# Side-chain changes in a minibinder against a high-potential iron-sulfur protein

The starting design was a helical minibinder of 87 residues with no reliably predicted position on its target, a bacterial high-potential iron-sulfur protein. All structures and binding effects described here were inferred by computation, not observed in experiments.

Target sequence: MTDETSRRNVLRAGLGMLAGALIPARALAQQKIAQKLVQYQEKPKGPQECDNCLHFVPPASCKMVDGKINPKGWCQLYAPKPKS

Starting design: SKVKVVKKELEGNKKSVKKIIKKTGKGPKADDAKELYKVVDNNIKAAEALEQQEQQQHGGSEEVEEAAEELAFNAPAIKKLIDDLAS

Each candidate was made from, and compared with, the current lead, initially the starting design. Changes were carried forward only when the candidate came out ahead.

## Gln53 to Trp and Glu63 to Trp

Changing binder Gln53 to Trp in helix 2 and Glu63 to Trp in helix 3 was predicted to be deleterious. Tryptophan offers a broad surface for burial, but the binder still had no settled placement, so no contact explained the loss.

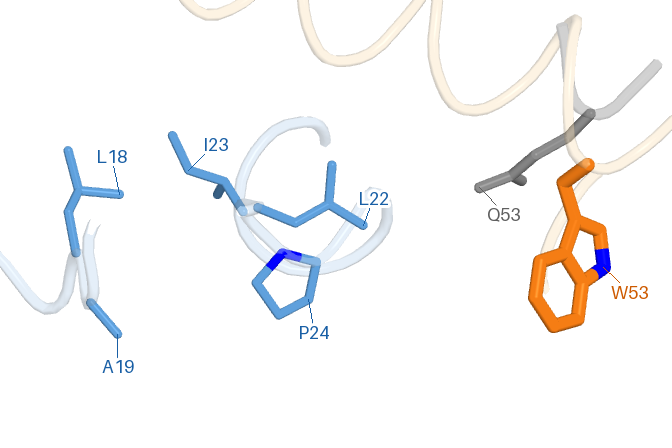
Binder Gln53 to Trp, with the old side chain gray, the new one orange, and target residues including Leu22, Ile23 and Pro24 blue. In every panel, a dashed line is a polar contact in that particular model; the text goes by what most predictions agree on, which may be fewer bonds.

## Gln53 to Glu and Ile78 to Asp

Gln53 to Glu, paired with Ile78 to Asp in helix 3, was predicted to be neutral. Both added negative charge, but with the binder's position uncertain before and after, the result said little about either site.

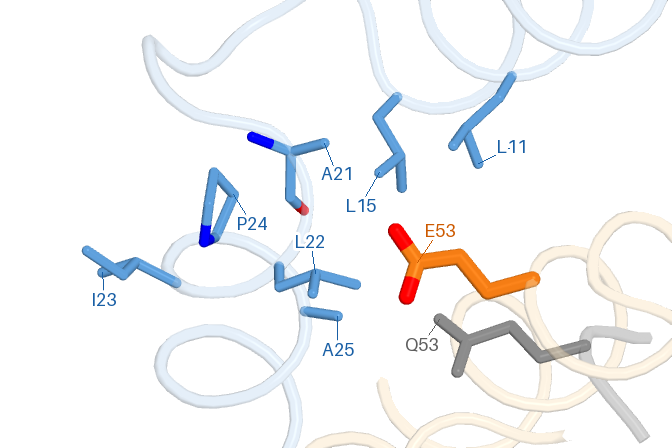
Binder Gln53 to Glu, with target residues including Leu22, Ile23 and Pro24.

## Glu70 to Leu

Glu70 to Leu in helix 3 left the prediction essentially unchanged. The leucine lay against target Ala29 and Gln30, whereas the glutamate could not be placed reliably, but this packing brought no clear advantage.

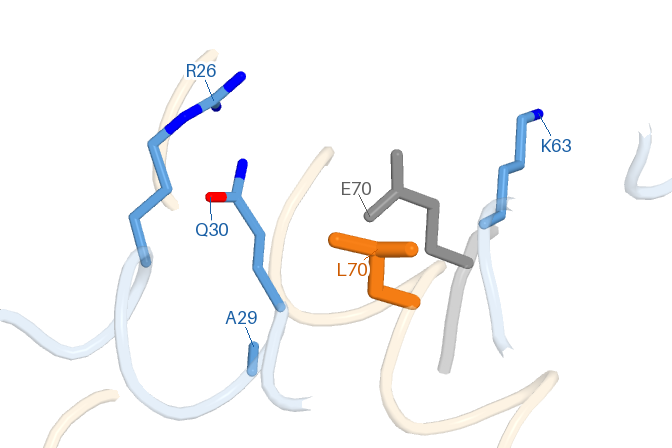
Binder Glu70 to Leu, with target Arg26, Ala29, Gln30 and Lys63.

## Glu35 to Ile

The candidate carrying Glu35 to Ile in helix 2 came out behind in the prediction. A branched hydrocarbon replaced a carboxylate, but neither version docked convincingly, and the cause remained unclear.

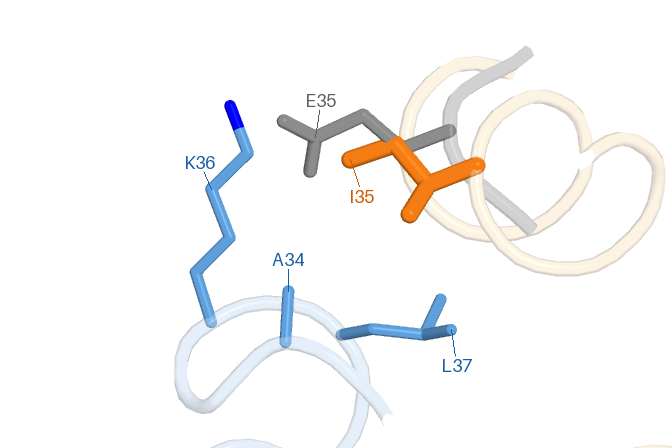
Binder Glu35 to Ile, with target Ala34, Lys36 and Leu37.

## Leu36 to Lys and Glu66 to Met

Combining Leu36 to Lys in helix 2 with Glu66 to Met in helix 3 gave neither a predicted gain nor a loss. Where no contacts had been assignable, the new lysine only grazed target Leu37 and Gln76, and the methionine brushed target Arg26. Such marginal contacts probably buried too little surface to matter.

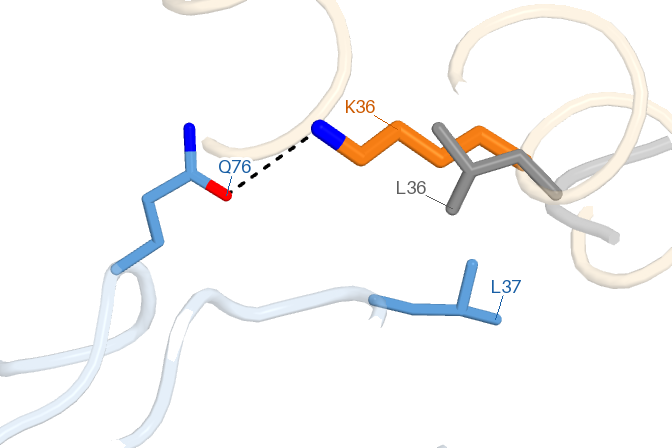
Binder Leu36 to Lys, with target Leu37 and Gln76.

## Ala46 to Trp and Gln53 to Ile

With Ala46 to Trp and Gln53 to Ile, both in helix 2, the modelled interaction got weaker. The added hydrophobic bulk did not establish a definite binding position, and the loss could not be assigned to either change. The starting design remained the current lead.

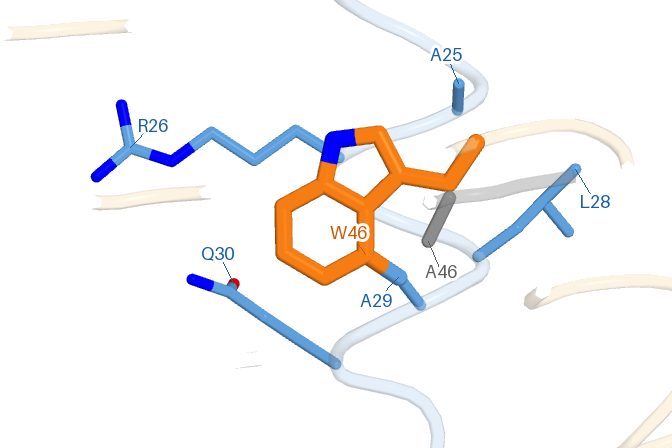
Binder Ala46 to Trp, with target residues including Leu28, Ala29 and Gln30.

## Val39 to Ile and Asn74 to Ile

Val39 to Ile in helix 2, together with Asn74 to Ile in helix 3, was predicted to be beneficial. The previously unplaced binder now rested Ile39 against target Gln31, and Ile74 against target Lys32 and Ile33. Glutamine and lysine offer methylene groups for nonpolar packing, so the isoleucines may have anchored both helices on this stretch. Their contributions were not separated, and both entered the current lead.

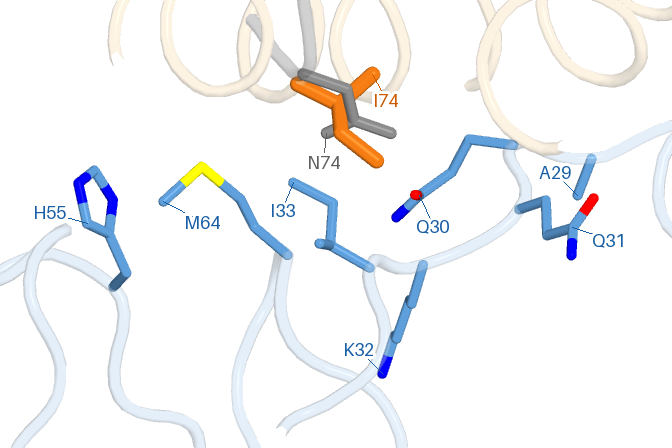
Binder Asn74 to Ile, with target residues including Gln31, Lys32, Ile33 and Met64.

## Leu36 to Ile and Ile74 to Leu

The candidate with Leu36 to Ile and Ile74 to Leu drew level in the prediction. Position 36 stayed against target Leu37, while position 74 moved from target Lys32 and Ile33 to Gln30 and Met64. Binder Leu81 also exchanged target Leu77 for Leu37. The isomers apparently redistributed the packing without improving it.

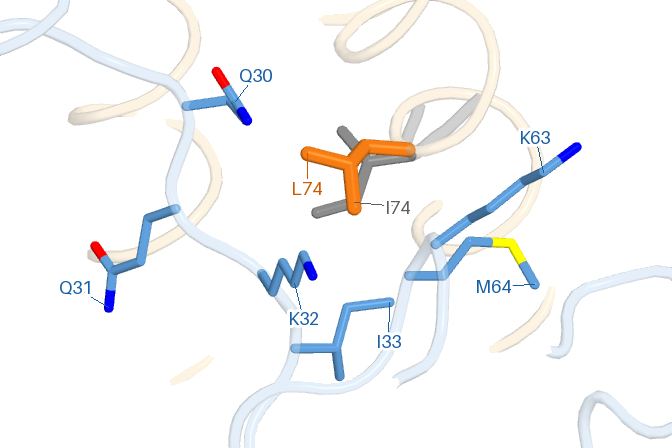
Binder Ile74 to Leu, with target residues including Gln30, Lys32, Ile33 and Met64.

## Asp32 to Asn

Asp32 to Asn in helix 2 was predicted to be neutral. The amide kept the contact with target Leu37 but lost the salt bridge to target Lys36, while binder Ile74 gained contact with target Gln30. Either the bridge contributed little or the new packing offset its loss.

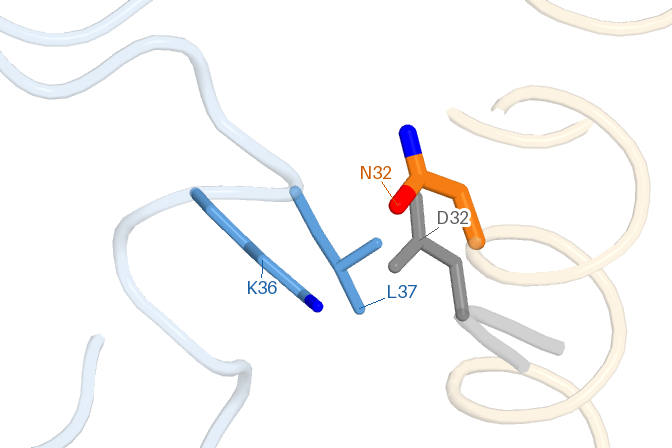
Binder Asp32 to Asn, with target Lys36 and Leu37.

## Phe73 to Leu

Phe73 to Leu in helix 3 improved the modelled interface and was carried forward. Leucine met target Lys63 and Met64, as the ring had done. Elsewhere, binder Leu50 now reached target Leu28, and binder Ile74 reached target Gln30, suggesting that the smaller side chain let the helices settle more closely.

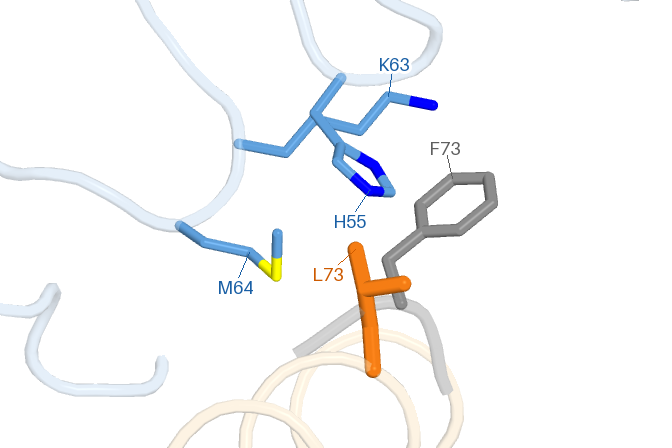
Binder Phe73 to Leu, with target His55, Lys63 and Met64.

## Glu35 to Leu

Glu35 to Leu made no appreciable difference to the prediction. The salt bridge with target Lys36 gave way to packing against that same lysine, and contact with target Leu37 persisted. Nonpolar contact may have compensated for the lost charge pair.

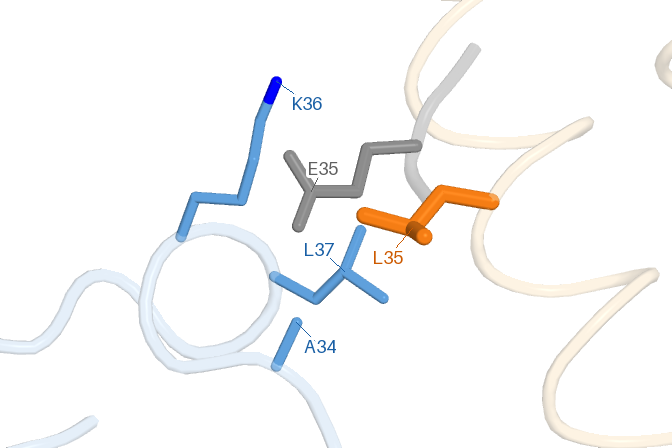
Binder Glu35 to Leu, with target Ala34, Lys36 and Leu37.

## Asn43 to Ser

Asn43 to Ser in helix 2 produced a predicted loss. Asparagine had lain against target Gln30 and Gln31 and hydrogen-bonded to the Gln31 backbone. Serine made a hydrogen bond to Gln31 without that packing, and the binder shifted.

Binder Asn42, Leu50 and Leu71 lost their packing against target Gln31, Leu28 and Gln30, respectively. In exchange, the binder's Ile39 backbone bonded to target Gln31, its Ala46 met target Leu28, and its Glu66 formed a salt bridge with target Arg26. These gains seemingly could not replace the arrangement that the longer amide had supported.

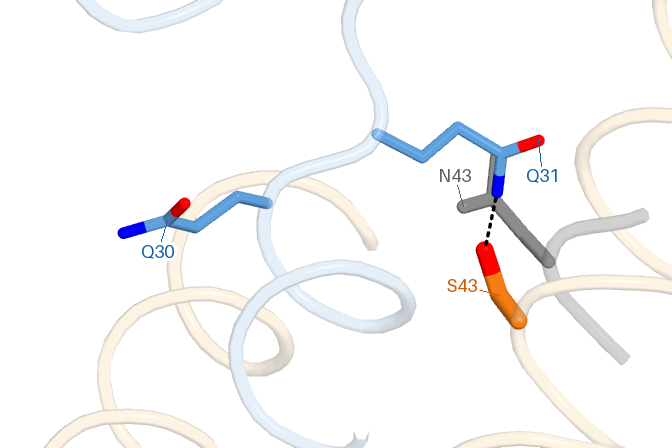
Binder Asn43 to Ser, with target Gln30 and Gln31.

## Ala46 to Thr

With Ala46 to Thr, the modelled interaction got stronger, and the candidate became the current lead. Alanine had scarcely reached target Leu28 and Ala29, whereas threonine packed against Leu28 and hydrogen-bonded to the Ala29 backbone. Its methyl and hydroxyl groups plausibly suited this mixture of nonpolar side chain and accessible backbone, although binder Ile74 lost contact with target Gln30.

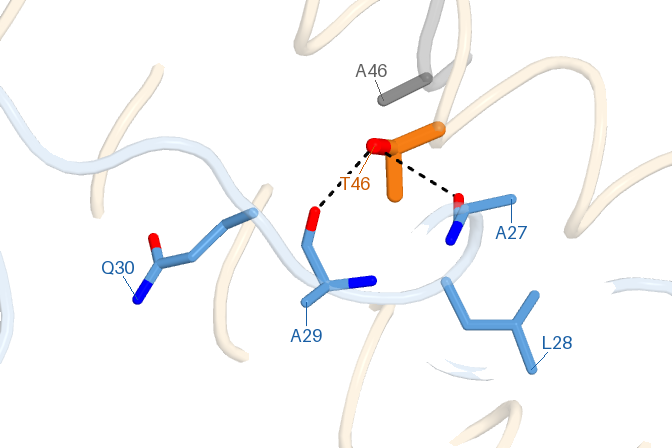
Binder Ala46 to Thr, with target Ala27, Leu28, Ala29 and Gln30.

## Leu81 to Phe

Leu81 to Phe in helix 3 was predicted to be strongly deleterious. Leucine had nestled among target Ile33, Val38, Gln76 and Leu77; with phenylalanine, the binder could no longer be placed reliably. The larger, rigid ring probably did not fit this mostly hydrophobic site.

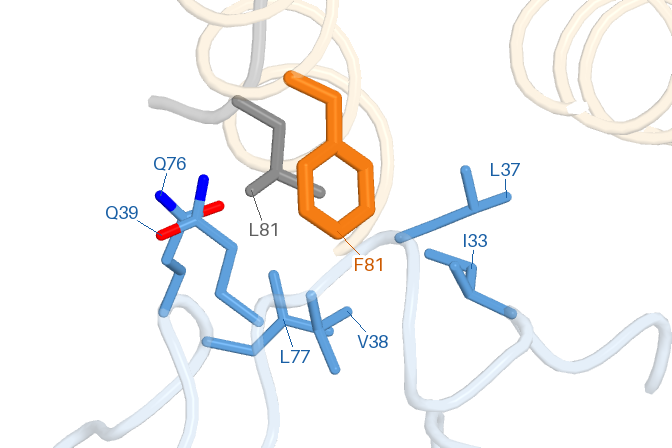
Binder Leu81 to Phe, with target residues including Ile33, Val38, Gln76 and Leu77.

## Ile39 to Lys

Ile39 to Lys caused the modelled interface to deteriorate sharply. Packing against target Gln31 was replaced by a hydrogen bond to the target Gln30 backbone, and the binder moved. Binder Asn42 lost both its hydrogen bond and its packing with Gln31, and binder Asn43 lost its bond to that residue's backbone. Isoleucine thus appeared to support the neighbouring polar network.

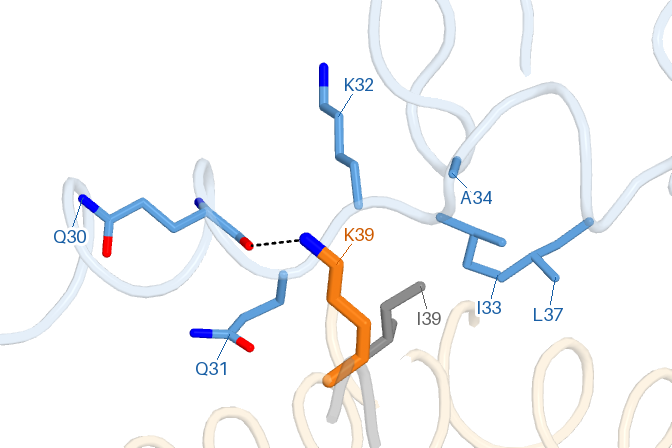
Binder Ile39 to Lys, with target residues including Gln30, Gln31 and Lys32.

## Val17 to Ala and Glu70 to Asp

Val17 to Ala in helix 1, combined with Glu70 to Asp, came out ahead in the prediction, and both changes were kept. Position 17 had no persistent target contact in either form, and position 70 remained against target Gln30. New packing appeared between binder Gln53, Ala67 and Ile74 and target Ile23, Leu28 and Met64, respectively. The shorter side chains may have allowed a closer fit, but neither change was tested alone.

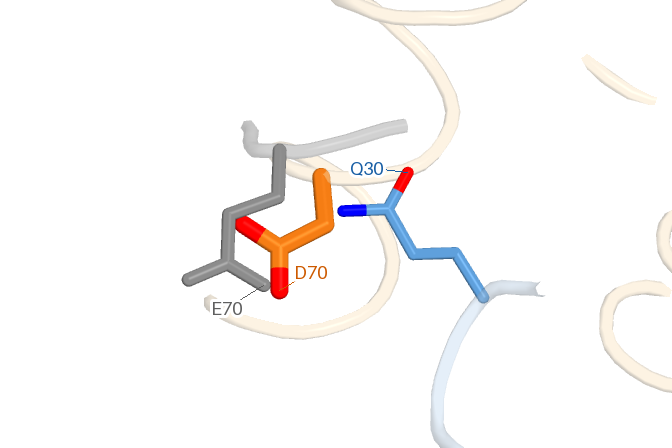
Binder Glu70 to Asp, with target Gln30.

## The resulting design

The best design overall combined Val17 to Ala, Val39 to Ile, Ala46 to Thr, Glu70 to Asp, Phe73 to Leu and Asn74 to Ile. It came out far ahead of the start in the prediction, with a confidently modelled interface formed by helices 2 and 3.

Final sequence: SKVKVVKKELEGNKKSAKKIIKKTGKGPKADDAKELYKIVDNNIKTAEALEQQEQQQHGGSEEVEEAAEDLALIAPAIKKLIDDLAS

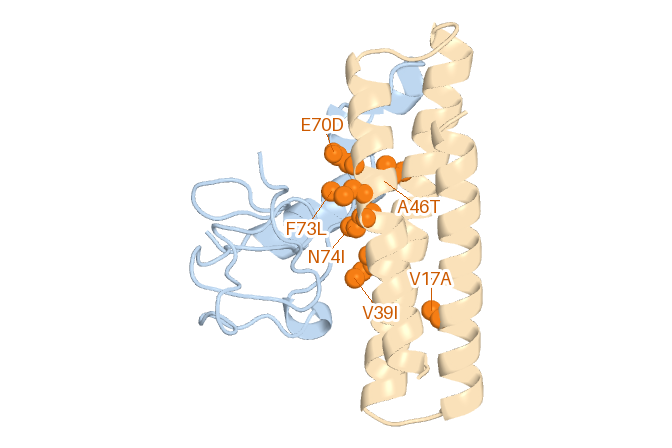
The whole final complex, with the target pale blue, the binder pale orange, and side chains that differ from the start as orange spheres.

## What the target asked of a binder

The predictions favored a binder that engaged target Leu28 to Ile33 with both aliphatic packing and hydrogen bonds. On helix 2, this meant isoleucine at 39 and asparagines at 42 and 43 around target Gln31, with threonine at 46 serving both target Leu28 and the Ala29 backbone. Binder Leu50 and Gln53 extended the contact surface to target Leu28 and Ile23.

On helix 3, the predictions favored medium-sized aliphatic side chains: leucine at 73 against target Lys63 and Met64, isoleucine or apparently leucine at 74, and leucine at 81 among target Ile33, Val38, Gln76 and Leu77. Aspartate at 70 was supported only jointly with alanine at 17. The salt bridges from binder positions 32 and 35 to target Lys36 each appeared replaceable, although they were never removed together.

The predictions argued against phenylalanine at 73 and especially at 81, lysine at 39, and shortening Asn43 to serine. Hydrophobic bulk alone was no guarantee of a predicted gain, and new hydrogen bonds did not rescue candidates that disturbed the fit around target Gln31.